Scientist: A tryptophan sits on a helix of our target, triosephosphate isomerase, with acidic side chains nearby. Facing it is the sheet of a 92-residue minibinder.

Target: MKQIIVGNWKMNGLTADAAKAADDIGAAMGQDVSGAQVVICPPFTQLALVGPKLREHGIALGAQDCHQDPCGAHTGDIAASMLRDLGVEYVILGHSERRRDHNELDETVREKAVAAAAAGLTPIVCVGESEDQRSAGDSQEAVGWQIQGSLPQGFTGIVAYEPVWAIGSGTAASQQDIADMTQFIREELVRQFGDAGKTIKILYGGSVNGRNAADILPLANVGGALVGNASLAAETFMPIVRAAVDI

Starting binder: MSQEKVNERAEEIRSLLNQPQIYAQLKFKDGSKLFIKFFFFKGKWYVAFNLRSGKILTYSESEEITESEVAETYLKTANEFKEELVDVAIIR

A model of the two together, with the target as the first chain:
């Protein structure tokens, strides 16, 4: 199956930087990476600028969040249809930073996933255990509950596994830890969704870079990566994309 | 299982009612774990249960409760199984 590499720019990208990063990543897209699907998720303020630049080079446009309501009195929020209107195809939902900093519950993430799918977006739903949950030996229970609570009936999107203790740390989880958890996630998706759960892509996030991508991406239940800081420049992002083609 | 520890966790839960969710974990002598999730969603409190027994996880449907019932639900559950428990904890 084709690997998917999602660049999550997070809260980065003033206009000049966003334009340069999009142009540089686009210019680096060539025949040697056509075997991988690439998505870039800039902040809301840069979607209109970055989208056409990415599309010119076959890179899909993603967003970092959406609201669960289709419209209305939600000053400062962005509806899924507003993203679709700009050519967005993917939306990251329930990222650990939003769960932590904005108190996003599994139930809120589920509603956002329904809204995203209804607008024709592909939701990328993030799950991952905290350091305390891992230390307590409860990683599977935590992730399993997030899957059960965050994914609506009929879910056909993508799941991103990001152990919270590995995000932004500079060190990814071990290959064995990733393999074990993504197998558990696969089993939970099959239990919840039957045959459809067999084909839901599972991405790994948590300090993916050019050095470790070749070790992580070939793992049996890993269908791609959710890339943070390394996605901000072509020189750090494209080695990960190239590793995805060689799978 | 000490009543004092059970009661201490209930007081901890009461101190966390300003948080959008609270997890309590009950560990049994046989190695099973019962998780109780309390969450505040759309102006109402809810509770759901997750049981780990060996390799099997089972989940309950969420049920609406009042704010005063949050710590009470934990207490009723922990006290019902007190003789089978080896630990009770609040997970953050």

Colleague: That tryptophan is the target's W145, and its acidic neighbours include D106, E107, D138 and E141. All the structures and binding outcomes here are computed, and none has been measured.

Scientist: Does binding survive F39Y, on the binder's second strand?

Colleague: Yes, and it is predicted to improve, so this mutant becomes the running best. Both rings rest against the target's L105 and E107, so the contacts don't explain the gain. Tyrosine's hydroxyl may suit the acidic neighbour.

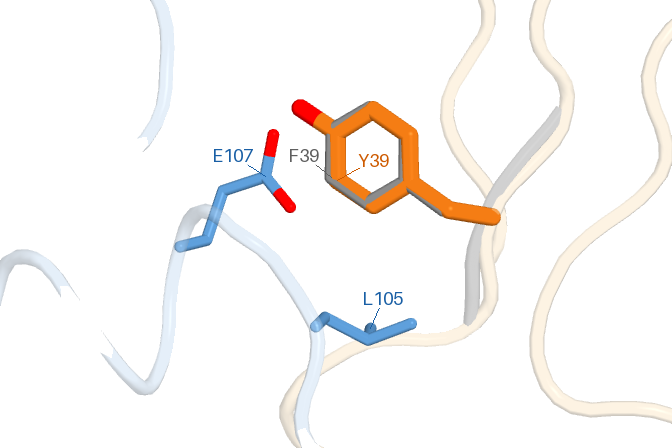
F39Y beside the target's L105 and E107, with the old side chain gray, the new one orange and target residues blue. The close-ups each come from a single predicted structure, whose polar contacts are dashed; a bond that most other predictions lack is treated as absent in the text.

Scientist: I'm deciding whether to order F40T, next along that strand. Better or worse than the running best?

Colleague: Much worse, by prediction. Either side chain only grazes the target's L105, though the binder's F41 leaves L105 and picks up the target's E111. Perhaps F40 supports the binder's fold and positions its neighbours.

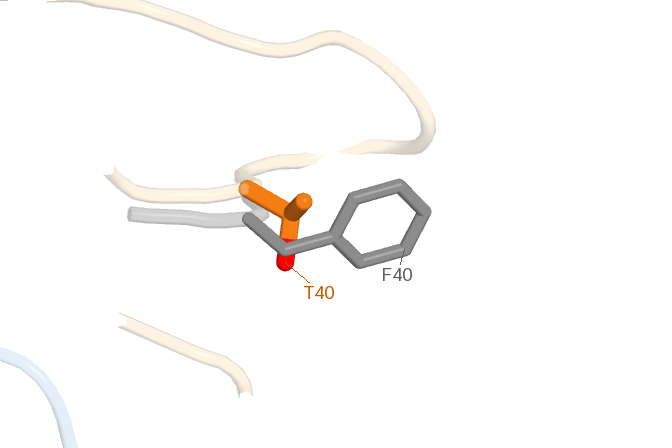
F40T, with no target residue near enough to draw.

Scientist: Describe how I91L, on the fifth strand, compares.

Colleague: It is expected to bind about as well. Isoleucine touches the target's Q133 and leucine makes no lasting contact, so that touch seems dispensable. We keep I91.

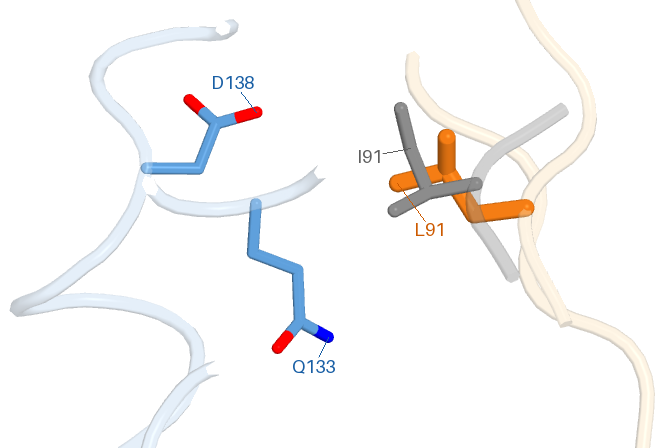
I91L with the target's Q133 and D138.

Scientist: True or false: F35W with K37Y, both on the second strand, makes a weaker binder.

Colleague: True, far weaker in the prediction. F35 lies against the target's D138, E141 and W145, and the bulkier tryptophan loses W145. Tyrosine at 37 still touches W145 but cannot form lysine's salt bridges to the target's D106 and E107. Either loss could matter.

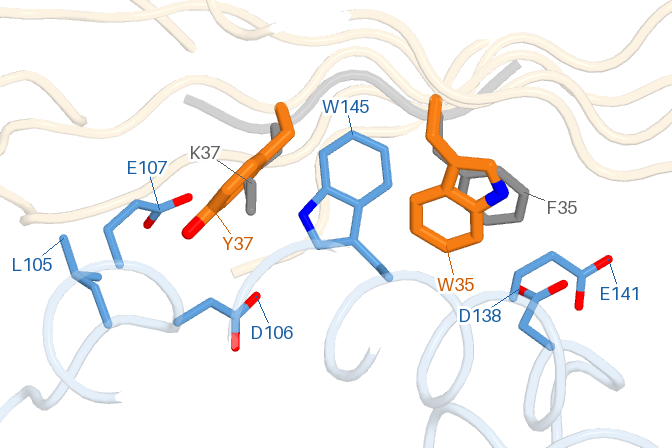
F35W and K37Y among the target's L105, D106, E107, D138, E141 and W145.

Scientist: Is the binder worse after N50R, on the third strand?

Colleague: Yes, it is predicted to bind worse. Asparagine simply sits against the target's W145. Arginine also reaches G144, hydrogen-bonds to Q148 and pairs with E188, but comes near the target's positive R191. Despite some new contacts elsewhere, the binder's K33 and F35 lose the target's D138, and its P20 loses N103. Repulsion and a shifted fit may outweigh the gains.

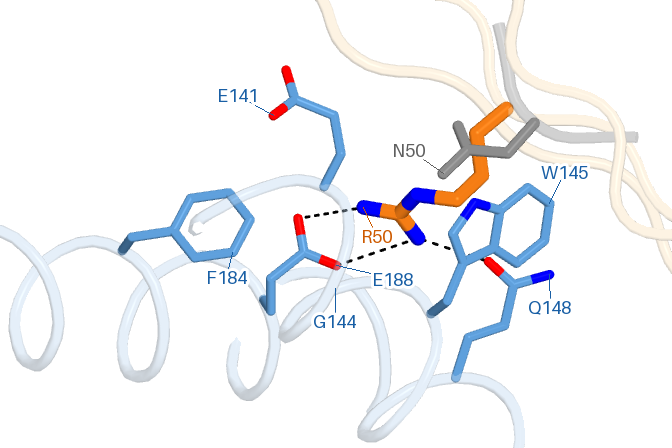
N50R with the target's E141, G144, W145, Q148, F184 and E188.

Scientist: Does binding survive Q25R, on the first strand, with E63I in a loop?

Colleague: Yes, predicted binding improves, and both edits join F39Y in the running best. Glutamine's hydrogen bond to the target's D138 becomes a salt bridge, and arginine also bonds to the target's backbone at A136. Position 63 has no stable target contact either way. That suggests arginine is responsible, though the edits aren't separated.

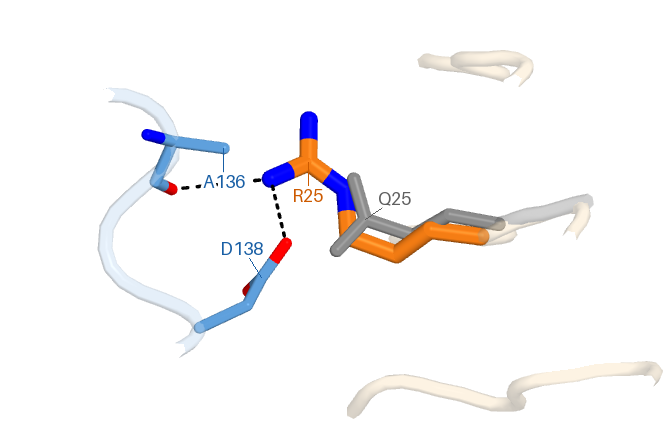
Q25R with the target's A136 and D138.

Scientist: Should I order R25F with R52N, on the first and third strands? Better or worse?

Colleague: Worse; modelled binding drops sharply. Phenylalanine leans on the target's D138 without the salt bridge or the A136 bond. R52 hydrogen-bonds to the target's Q140 and pairs with E141, whereas asparagine keeps only an uncharged contact and a hydrogen bond with E141. Removing two positive charges from this acidic patch is a plausible cause.

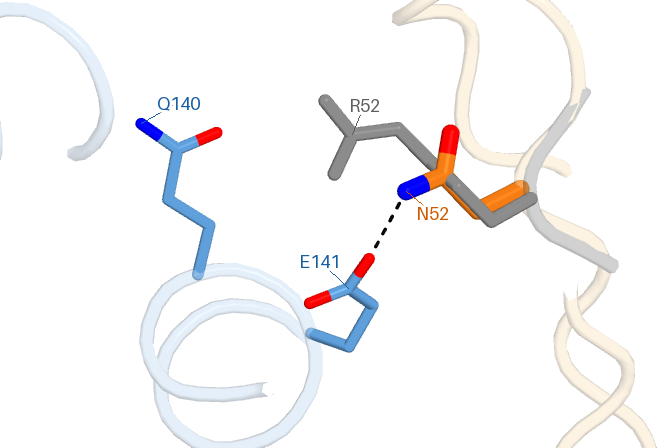
R52N with the target's Q140 and E141.

Scientist: How does R25N with L57Y, on the fourth strand, compare?

Colleague: It is predicted to bind far more weakly. Asparagine hydrogen-bonds to the target's D138 but gives up the salt bridge and A136, whose backbone the binder's K27 takes over. Tyrosine meets the target's E141 and F184, as leucine does. The lost charge or the larger ring could be to blame.

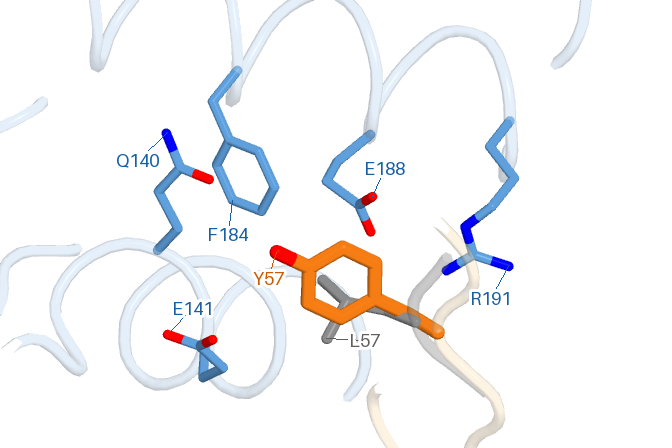
L57Y with the target's Q140, E141, F184, E188 and R191.

Scientist: True or false: S68E, in the binder's second helix, weakens binding.

Colleague: False; predicted binding barely shifts. Neither residue has a lasting contact with the target, which probably explains why the added charge is tolerated. We keep serine.

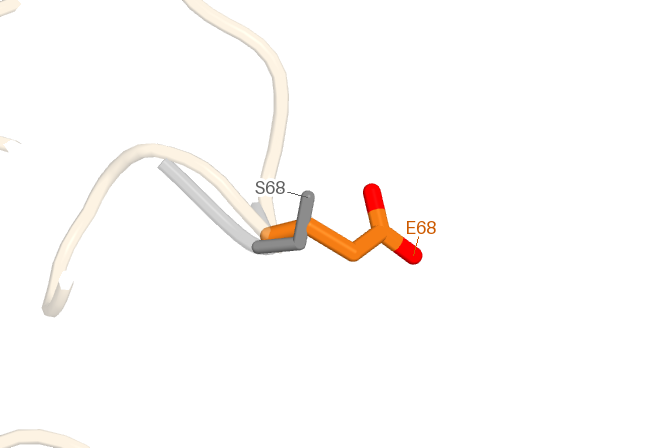
S68E, with no target residue within drawing range.

Scientist: Is the binder worse after Y23N, on the first strand, with K42Y in a loop?

Colleague: No, it is expected to bind about the same, and the running best stands. Asparagine gives up Y23's contact with the target's W145. Tyrosine at 42 replaces a salt bridge to the target's E111 with a hydrogen bond and close packing. Both edits may be mild, or they may offset each other.

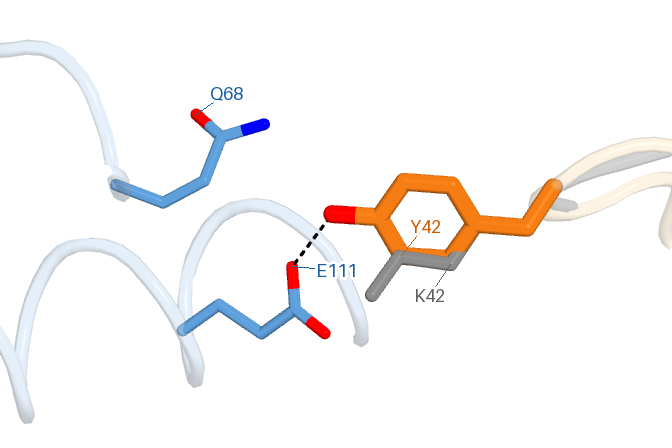
K42Y with the target's Q68 and E111.

Scientist: Does binding survive F35W with N50T intact?

Colleague: No, it weakens in the prediction. This time tryptophan keeps the target's D138, E141 and W145. But threonine only brushes W145, and the binder's K37 loses touch with it. Looser packing around that ring may be the cost, from either edit.

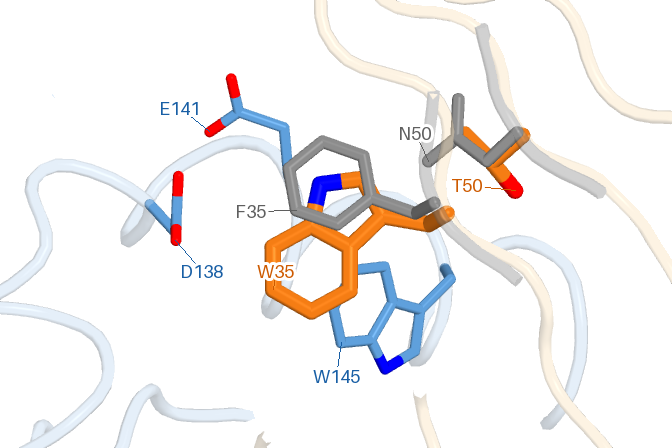
F35W and N50T with the target's D138, E141 and W145.

Scientist: What about ordering R52E with Y59R, on the fourth strand? Better or worse?

Colleague: Far worse, as computed. Glutamate loses the bond to the target's Q140 and puts a negative charge beside its E141. Y59 lies along the target's G144, W145 and Q148, hydrogen-bonding to E188 and the G144 backbone. Arginine trades all that for a salt bridge to E107, and the binder's L57 loses the target's F184. Both edits look costly.

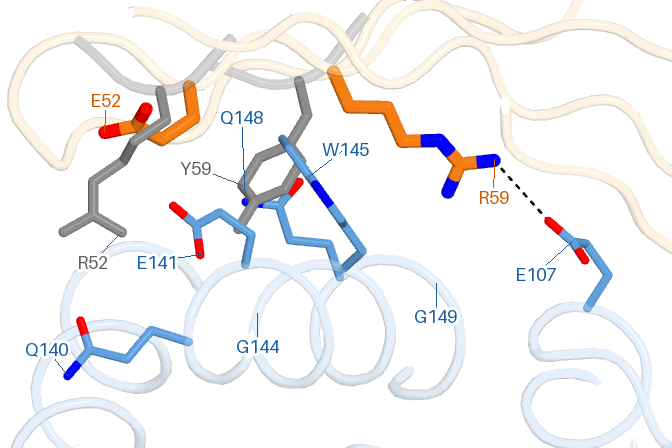
R52E and Y59R with the target's E107, Q140, E141, G144, W145, Q148 and G149.

Scientist: Describe how F35V binds against the running best.

Colleague: Much more weakly, the prediction says. Valine keeps the target's W145 but no longer reaches D138 or E141. As a lone edit, it suggests that this spot needs phenylalanine's broad ring as well as its hydrophobicity.

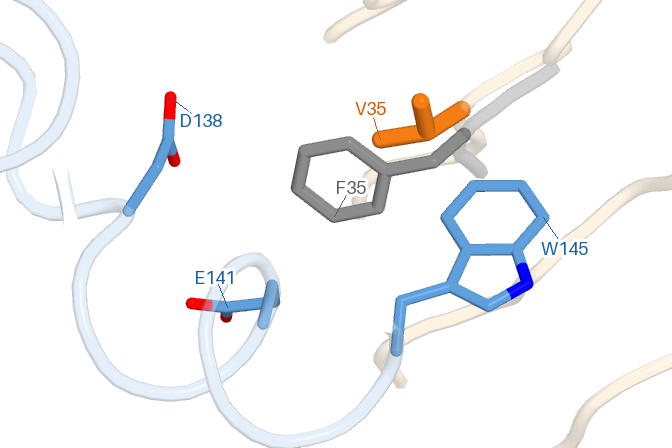
F35V with the target's D138, E141 and W145.

Scientist: True or false: Y39R makes a weaker binder.

Colleague: True, it is modelled as far weaker. In the running best, Y39 touches the target's L105 and E107 and also hydrogen-bonds to E107. Arginine forms a salt bridge with E107 but leaves L105, and the binder's K37 loses its own bridge to E107. The new charge seems to displace an existing partner while sacrificing hydrophobic contact.

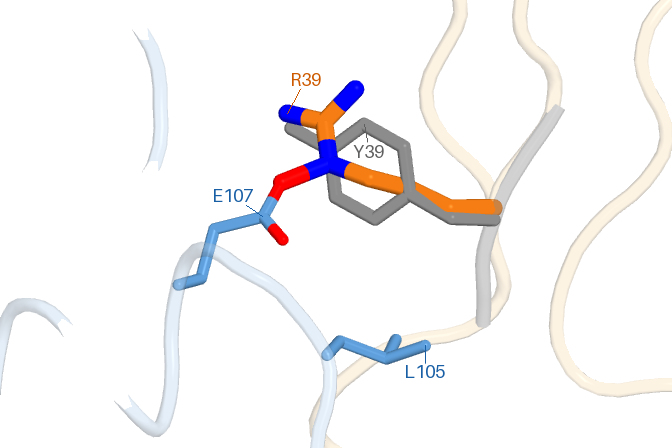
Y39R with the target's L105 and E107.

Scientist: Is it a worse binder after K42V with R52L?

Colleague: Yes, much worse by prediction. Valine loses the salt bridge to the target's E111. Leucine still touches the target's E141, but without the charge pairing or the Q140 bond. Every mutant replacing R52 fares badly, which hints at its importance, though each carries a second edit.

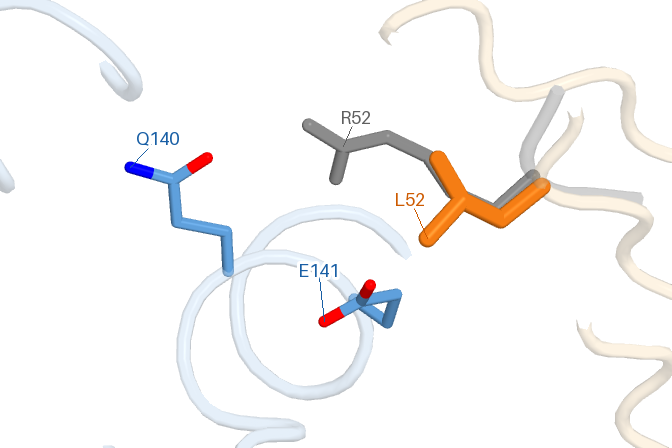
R52L with the target's Q140 and E141.

Scientist: Does binding survive F35Y with Y39R?

Colleague: No, predicted binding falls steeply. Tyrosine at 35 keeps phenylalanine's contacts and adds a hydrogen bond to the target's D138. Arginine again leaves the target's L105, K37 again loses its bridge to E107, and the binder's Y59 loses its bond to the target's G144. Y39R alone is already very damaging, so this says little about F35Y.

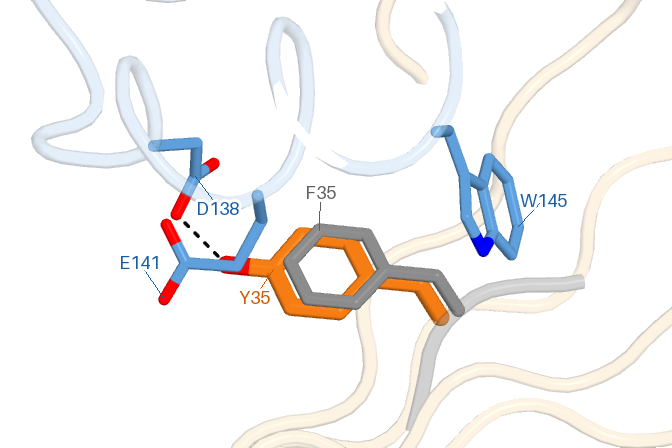
F35Y with the target's D138, E141 and W145.

Scientist: Would F35Y with A48V, on the third strand, be better or worse to order?

Colleague: Worse; expected binding drops a long way. Tyrosine again adds the bond to the target's D138, while valine loses alanine's faint touch on the target's W145. These contacts don't explain so large a fall. Burying a hydroxyl or crowding the sheet might.

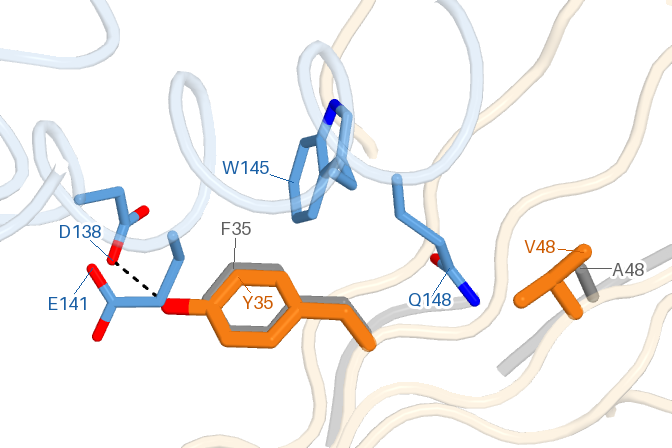
F35Y and A48V with the target's D138, E141, W145 and Q148.

Scientist: Which design comes out best overall?

Colleague: The one carrying F39Y, Q25R and E63I. It has a confidently modelled interface and is predicted to bind far better than the start.

Final binder: MSQEKVNERAEEIRSLLNQPQIYARLKFKDGSKLFIKFYFFKGKWYVAFNLRSGKILTYSESIEITESEVAETYLKTANEFKEELVDVAIIR

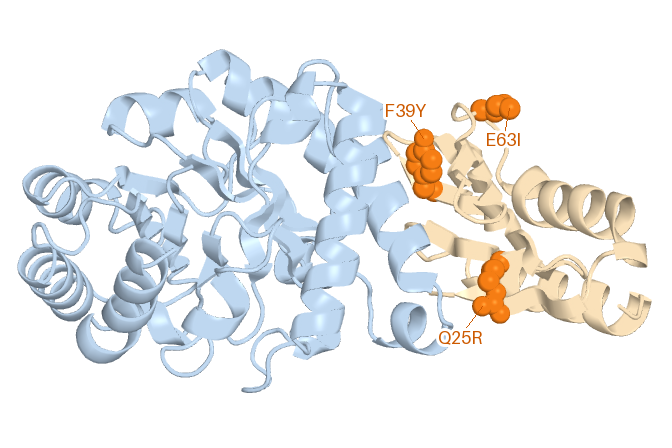
The final complex, with the target pale blue, the binder pale orange and the side chains changed from the start as orange spheres.

Scientist: So what does this target want from a binder?

Colleague: The predictions favor positive charges matched to particular acids on the target: the binder's R25 at D138, K33 at D138 and E141, K37 at D106 and E107, and R52 at E141. They also favor well-fitted rings, with F35 spanning the target's D138, E141 and W145, Y39 against L105 and E107, and Y59 along G144 to Q148. The binder's compact N50 suits the space beside W145, and F40 is worth keeping despite its scant contact. The clearest support comes from the single edits at 35, 39, 40 and 50; the rest relies on paired edits or contacts alone.

Binder positions 68 and 91 look tolerant, and perhaps 23 and 42. The predictions argue against shrinking F35, placing an acid beside the target's E141, or adding arginine at 39 or 50, where a new salt bridge comes at the expense of existing contacts.